Target, an NAD(P)H-dependent oxidoreductase from a Candidatus Saccharibacteria bacterium: MNLLIVTTSVRKGRSGEKVTNWFVDQVEKDGRFTPDVVDLKELNLSYELPEKLAGSVQNSEYDNEEDVKWAKHVNKADAVVFVMPEYNHGYPASIKNAVDHLYHEWNGKPVSFVGYGSAGAPYAIGSFADVAYWTKMDIVNAHVGISEIWAAFDEDGKLRHQDYHAYEAKTMLDSLTHKVEAKKN

Starting design, a 69-residue minibinder: MKKVRKDLELTEEIRNSPEKLHEYVQEVATALLESDDKYSIYYLNDGVFLEDDDKARSAYILVDLVEKQ

The predicted pose of the binder on its target:
């Protein structure tokens, strides 16, 4: 199964890279998913959306190369995990922009989150739930929440509370696997 | 969506087990529906703070409720 892992932070000196690398390691150890890691900072999608609404685009036949490339990642994915900080009780602008470039590609897509911040980004994920509801993402309730992010990695770069967060990651991957297998039937 | 936050009271048994904590989160969320049966849970979220020994120090839930159709 293919898992699209989206790093959504674009802030300089960001923790999101460390969090993503940790989560990729959990996915690889689990072995059920092949990770496809997309960094929204590197993808660098335009904030100026095309004149043609994404909802009117059929079969991912977008007019520009950046949307064709982005749609390929999402269409290839059996499930998506957003690695998400919490900025001002919300999600970063990068994830909203990335979602807004597409529409039909989200419908029925199994989705979860690796939230990080003060309390593991629960308000950011909650604010995103309205977006996911409208685009018909299939959100699983199991997620990873990394609290107190400023102290979450030790001097060797290892995630503290590893056993707790590994439990969360496994539970999430179990739930995503269930969703993906149910869609094949 | 209707959004509800509830701070959790954690017993020692719950603090020591991620599995029991997540079960307790589900129980508290379900109890919110007992007072208003026109809603269902769309998304169940939490904030969890850990001690150095991985015990849960404190936690709360955030629940997104949608009207049943």
């Amino acid at each position: 199964m293919n898992l699209l892992i989206v790093t959504t932070s674009v802030r300089k000196g960001r923790s999101g890279e460390k969090v993503t690398n940790w989560f990729v390691d959990q996915v690889e150890k689990d072995g059920r998913f092949t990770p496809d890691v997309v960094d929204l900072k590197e993808l660098n999608l335009s904030y100026e959306l095309p004149e043609k609404l994404a909802g009117s685009v059929q079969n991912s036949e977008y007019d520009n190369e950046e949307d064709v490339k982005w749609a390929k990642h999402v269409n290839k994915a059996d499930a998506v995990v957003f690695v998400m900080p919490e900025y001002n009780h919300g999600y970063p602008a990068s994830i909203k922009n990335a979602v807004d470039h597409l529409y039909h590609e989200w419908n029925g897509k199994p989705v979860s989150f690796v939230g990080y911040g003060s309390a593991g980004a629960p308000y950011a994920i909650g604010s995103f739930a309205d977006v996911a509801y409208w685009t018909k993402m299939d959100i699983v309730n199991a997620h990873v929440g990394i609290s107190e992010i400023w102290a979450a990695f030790d001097e060797d770069g290892k995630l503290r509370h590893q056993d707790y967060h590994a439990y969360e990651a496994k539970t999430m991957l179990d739930s995503l696997t269930h969703k993906v297998e149910a869609k094949k039937n | 969506m209707k959004k509800v936050r509830k701070d959790l009271e954690l017993t020692e048994e719950i603090r020591n087990s991620p599995e029991k904590l997540h079960e307790y989160v589900q129980e508290v969320a379900t109890a919110l529906l007992e007072s208003d049966d026109k809603y269902s849970i769309y998304y169940l979220n939490d904030g969890v703070f850990l001690e150095d020994d991985d015990k849960a120090r404190s936690a709360y839930i955030l629940v997104d409720l949608v009207e049943k159709q």

Below, residues numbered above 100 are the target's and all others are the binder's. The binder's second strand lay along target residues 139–148, making backbone hydrogen bonds to Asn141 and Ser147. Its first and third strands met the helix spanning Pro122 to Tyr133, while its second helix rested on Tyr164 and Tyr167. All structures and binding effects are model predictions, and experiments might show otherwise.

Each mutant was built on and compared with the reference, the best design up to that point.

## Mutant 1

Met1Phe + Phe49Lys was predicted to weaken binding sharply, and no reliable pose emerged. Met1 had rested on Ala129, Asp130 and Tyr133, and Phe49, in the second strand, on Ser118, Ala119, Ser147 and Glu148. Lysine may replace that flat ring poorly, but either swap could be responsible.

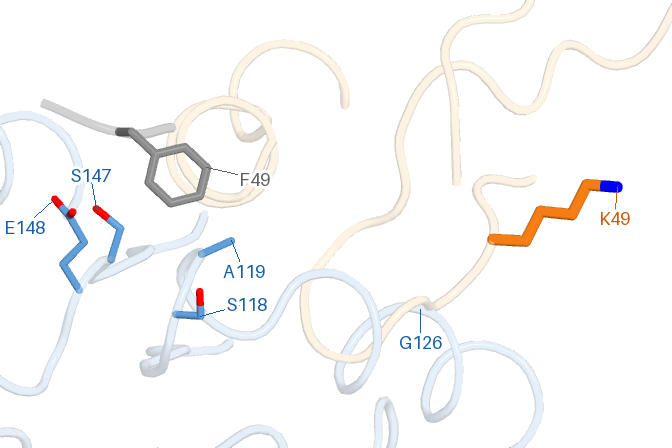
Phe49Lys overlaid on the reference pose near Ser118, Ala119, Ser147 and Glu148, with the old side chain gray, the new one orange and target residues blue. In every panel, a dashed line is a polar contact in that particular model; the text goes by what most predictions agree on, which may be fewer bonds.

## Mutant 2

Lys3Asn + Arg57Gly also weakened predicted binding greatly, leaving the pose uncertain. Lys3 had hydrogen-bonded to the Gly126 backbone, and Arg57 had formed a salt bridge with Glu148. Glycine cannot keep that bridge and may also loosen the third strand.

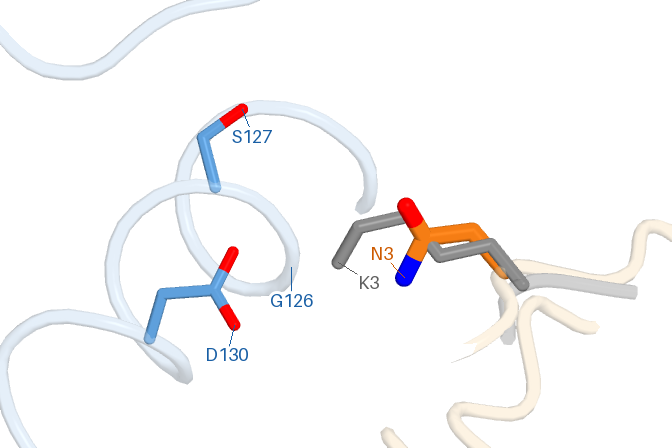
Lys3Asn overlaid on the reference pose near Gly126, Ser127 and Asp130.

## Mutant 3

Tyr42Phe + Tyr43His, both in the second strand, was predicted to strengthen binding and became the reference. Phe42 stayed against Ala129 and Tyr133 without tyrosine's hydrogen bond. His43 kept Ile139 and Asn141, lost Phe113 and Ile125, and traded a hydrogen bond with His143 for one with the Val140 backbone. The smaller ring may fit better there, though the contacts alone don't explain the gain.

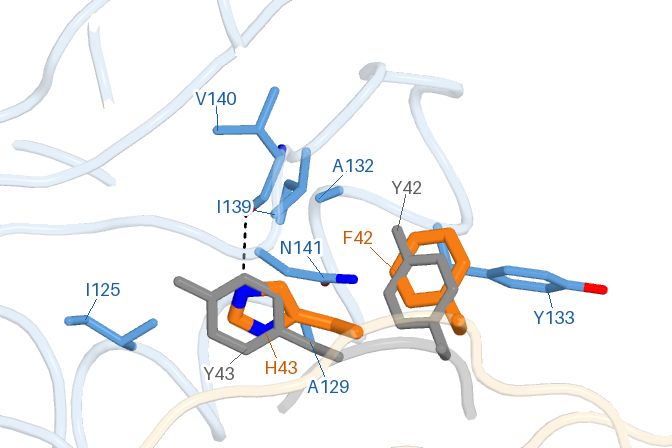
Tyr42Phe + Tyr43His beside Ala129, Tyr133, Ile139, Val140 and Asn141.

## Mutant 4

With His22Tyr + Asp64Asn, predicted binding strengthened again, and both swaps were kept. In the second helix, His22 had only grazed Tyr167, whereas Tyr22 lay against Ala142 and Thr171. In the third strand, Asn64 settled onto Ala129, which aspartate had hardly reached. A longer ring and a neutral amide may each suit these uncharged patches.

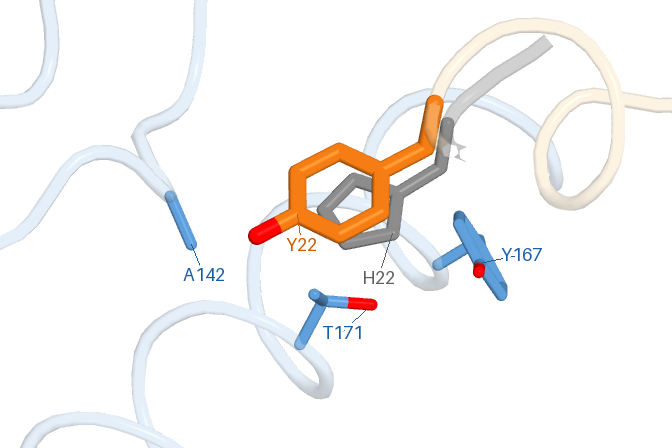
His22Tyr with Ala142, Tyr167 and Thr171.

## Mutant 5

Asp46Arg + Tyr60Phe was predicted to strengthen binding and took over as the reference. In the second strand, Asp46's hydrogen bond to His143 gave way to a salt bridge from Arg46 to Glu168. Phe60, in the third strand, added Ala119 to its contacts with Pro122 and Tyr123. Either the charge pairing or the more nonpolar ring could have helped.

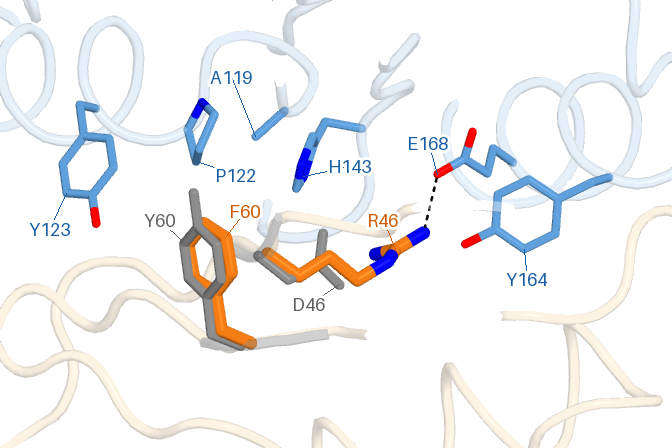
Asp46Arg + Tyr60Phe among Ala119, Pro122, Tyr123, His143 and Glu168.

## Mutant 6

Arg15Lys + Asp54Ser left predicted binding essentially unchanged, so the reference stayed. Position 15, in the first helix, made no lasting target contact with either residue. Ser54 preserved its loop's hydrogen bond to His161 and removed a negative charge near Asp163, without evident benefit.

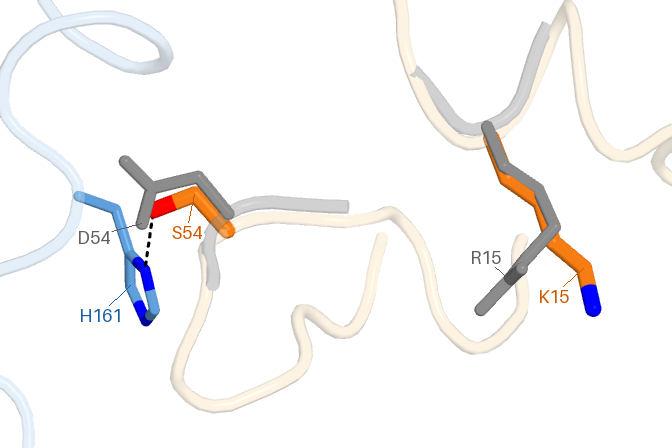
Arg15Lys + Asp54Ser, with target residue His161.

## Mutant 7

For Asn45Ile + Asp54Ser, the prediction was much weaker binding, with no dependable pose. Asn45 had nestled against Pro122, Ile125 and His143. Since Ser54 had just been tolerated, the branched, nonpolar isoleucine was the likelier cause.

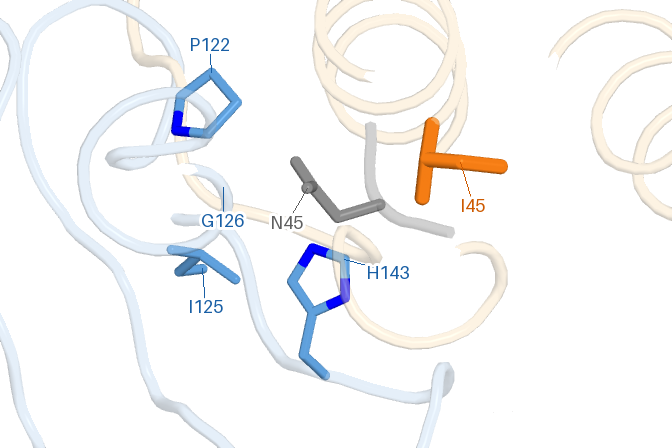
Asn45Ile overlaid on the reference pose near Pro122, Ile125 and His143.

## Mutant 8

Glu23Lys + Asn45Ile was likewise predicted to weaken binding severely, again without a trustworthy pose. Glu23, in the second helix, had no persistent target contact to lose. The shared isoleucine suggested that the space between Pro122 and His143 favors a compact polar side chain.

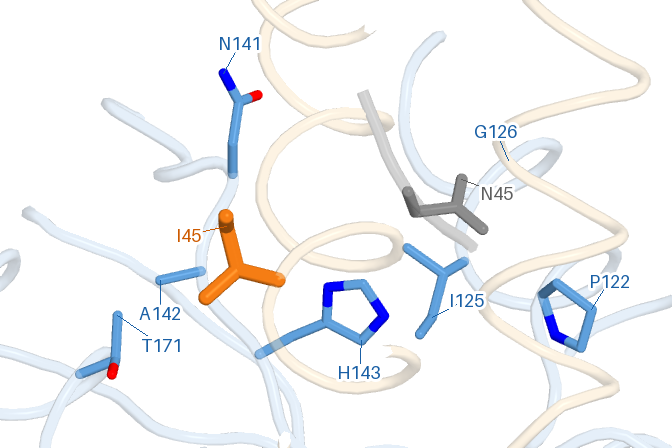
Asn45Ile overlaid on the reference pose among Pro122, Ile125, Asn141 and His143.

## Mutant 9

Lys3Met + Leu44Val made no appreciable difference to predicted binding and was not kept. Met3 leaned on Gly126, which lysine had only brushed. Val44 retained leucine's packing and backbone hydrogen bond with Asn141, as might be expected of a bond that needs no side-chain atoms.

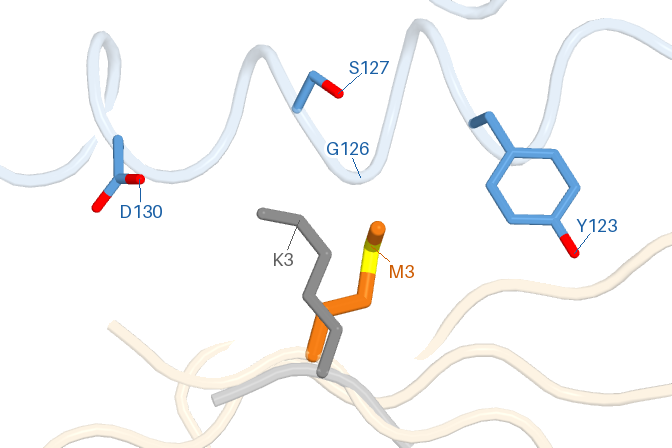
Lys3Met near Tyr123, Gly126, Ser127 and Asp130.

## Mutant 10

Pro18Leu + Val48Asn weakened predicted binding drastically, and the binder could not be placed with confidence. Pro18 had sat against Tyr164 and Tyr167, while Val48 touched Tyr164 and bonded to Ser147 through its backbone. A bulkier residue at 18 or a polar one at 48 could have upset the fit around Tyr164.

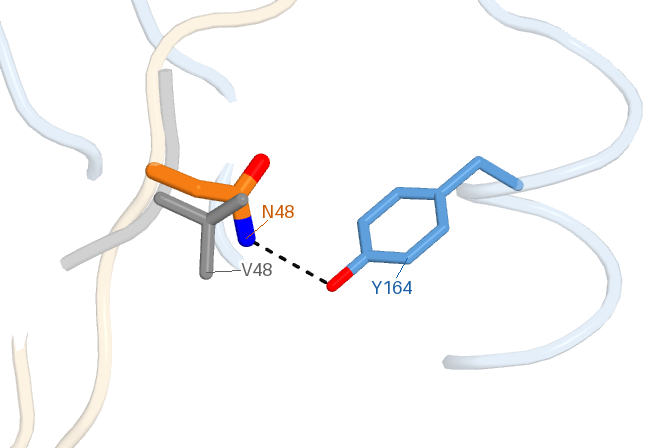
Val48Asn beside Tyr164.

## Mutant 11

Leu50Thr + Asn64Gln was predicted to weaken binding substantially. Thr50, in the second strand, still touched His161 and Tyr164 and gained hydrogen bonds to Ser147. Gln64 lay on Gly126 and Ala129 but lacked the bond Asn64 had by then formed with the Gly126 backbone. Perhaps the new bonds could not offset that loss or threonine's smaller nonpolar surface.

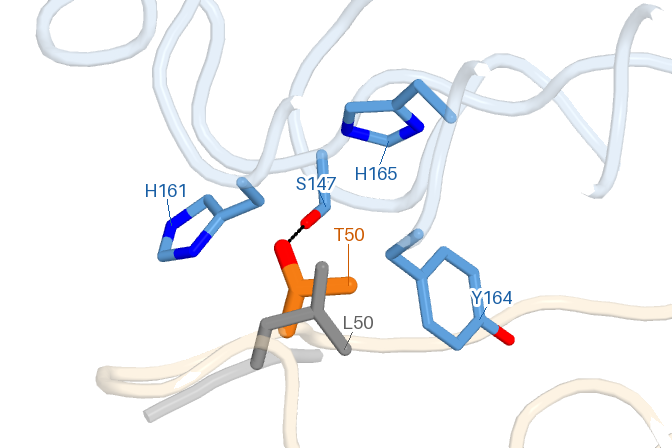
Leu50Thr with Ser147, His161 and Tyr164.

## Mutant 12

Phe42Tyr + Asp54Ser had little effect on predicted binding, and the reference stood. Tyr42 regained its hydrogen bond to the Tyr133 backbone, and Ser54 again held His161. The hydroxyl at 42 thus seemed optional, hinting that His43 had mattered more in mutant 3.

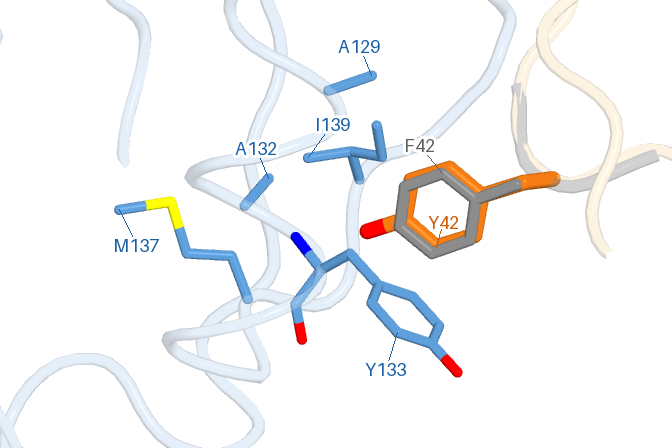
Phe42Tyr against Ala129, Tyr133 and Ile139.

## Mutant 13

Val48Leu + Asp52Asn was predicted to weaken binding. Leu48 kept valine's contacts with Ser147 and Tyr164, and loop residue Asn52 gained a hydrogen bond to Arg160, where aspartate had just skimmed His161. Elsewhere, Leu21 left Tyr164 and Asn45 left Pro122. Leucine's bulk may have shifted the binder, but the contacts gave no clear cause.

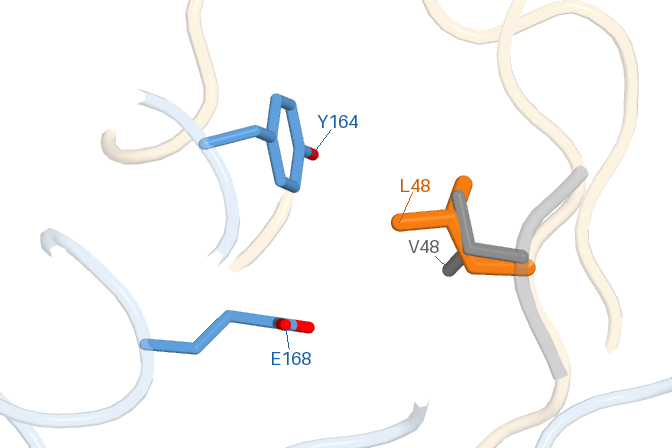
Val48Leu near Tyr164 and Glu168.

## Mutant 14

Under Lys3Ala + Leu21His, predicted binding weakened markedly. Neither new residue held a target contact: Lys3's had been faint, but Leu21 had pressed on Tyr164. Its helix neighbors also changed, with Glu19 leaving Tyr167 and Tyr22 moving from Ala142 to Tyr167. A polar residue at 21 may have unsettled that helix.

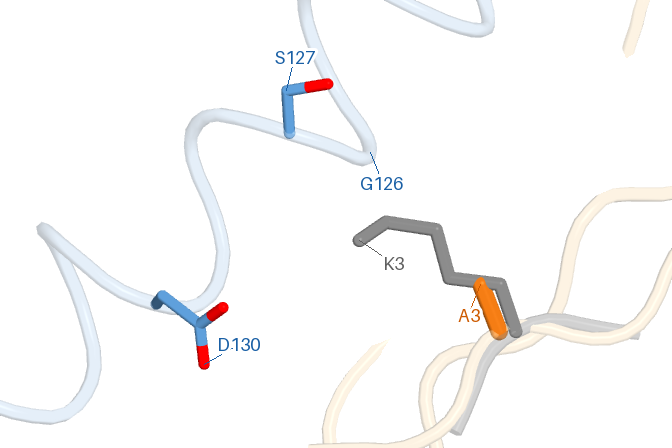
Lys3Ala near Gly126, Ser127 and Asp130.

## Mutant 15

Phe42Trp + Phe60Ala was predicted to weaken binding considerably and yielded no credible pose. Phe42 had covered Ala129, Tyr133 and Ile139, and Phe60 had covered Ala119, Pro122 and Tyr123. Tryptophan may have crowded the first patch, or alanine left the second bare.

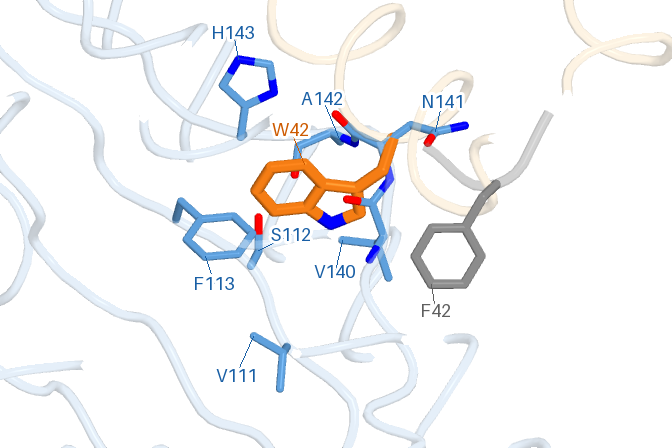
Phe42Trp overlaid on the reference pose, with Phe113, Val140 and Asn141.

## Mutant 16

Asn45Leu + Phe60Trp brought a large predicted weakening of binding, with the pose unresolved. Both original residues had touched Pro122, so two larger side chains may have overfilled that area. The result matched those with Ile45, although tryptophan could have contributed.

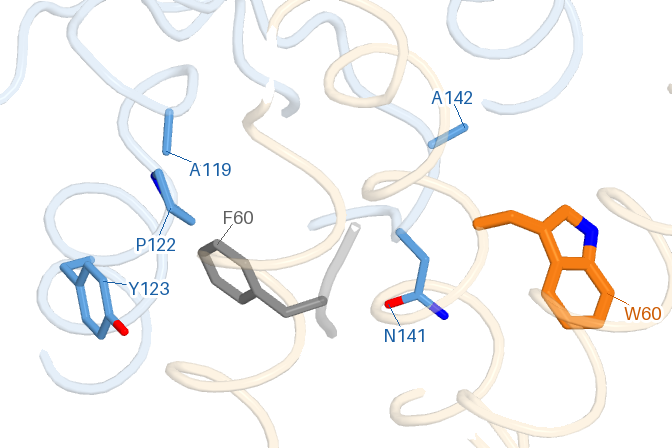
Phe60Trp overlaid on the reference pose near Ala119, Pro122 and Tyr123.

## The resulting design

The best design was mutant 5, carrying His22Tyr + Tyr42Phe + Tyr43His + Asp46Arg + Tyr60Phe + Asp64Asn. It was predicted to bind far more strongly than the start, with a confidently modelled interface.

Final sequence: MKKVRKDLELTEEIRNSPEKLYEYVQEVATALLESDDKYSIFHLNRGVFLEDDDKARSAFILVNLVEKQ

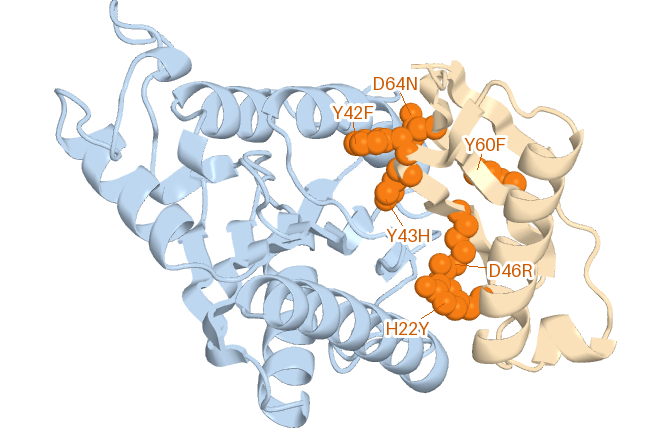
The final complex, with the target pale blue, the binder pale orange and side chains differing from the start as orange spheres.

## What the target wants

The predictions favored a central binder strand whose backbone bonded to Asn141 and Ser147 through positions 44 and 48. Along it, they favored phenylalanine or tyrosine at 42, histidine at 43, compact polar asparagine at 45 and phenylalanine at 49. Around Tyr164, the preferred set was nonpolar: Pro18, Leu21, Val48 and Leu50. Tyr22 reached Ala142 and Thr171, Phe60 covered Pro122 and Tyr123, and Asn64 bonded to Gly126. Arginines at 46 and 57 paired with Glu168 and Glu148. Conservative swaps at 15 and 44, and serine at 54, were tolerated.

Because swaps came in pairs, most single-position preferences remain inferences. The best-supported thing to avoid was isoleucine or leucine at 45. The predictions also went against mutants that put tryptophan at 42 or 60, stripped the side chain from 57 or 60, or placed polar residues against Tyr164, even when new hydrogen bonds formed.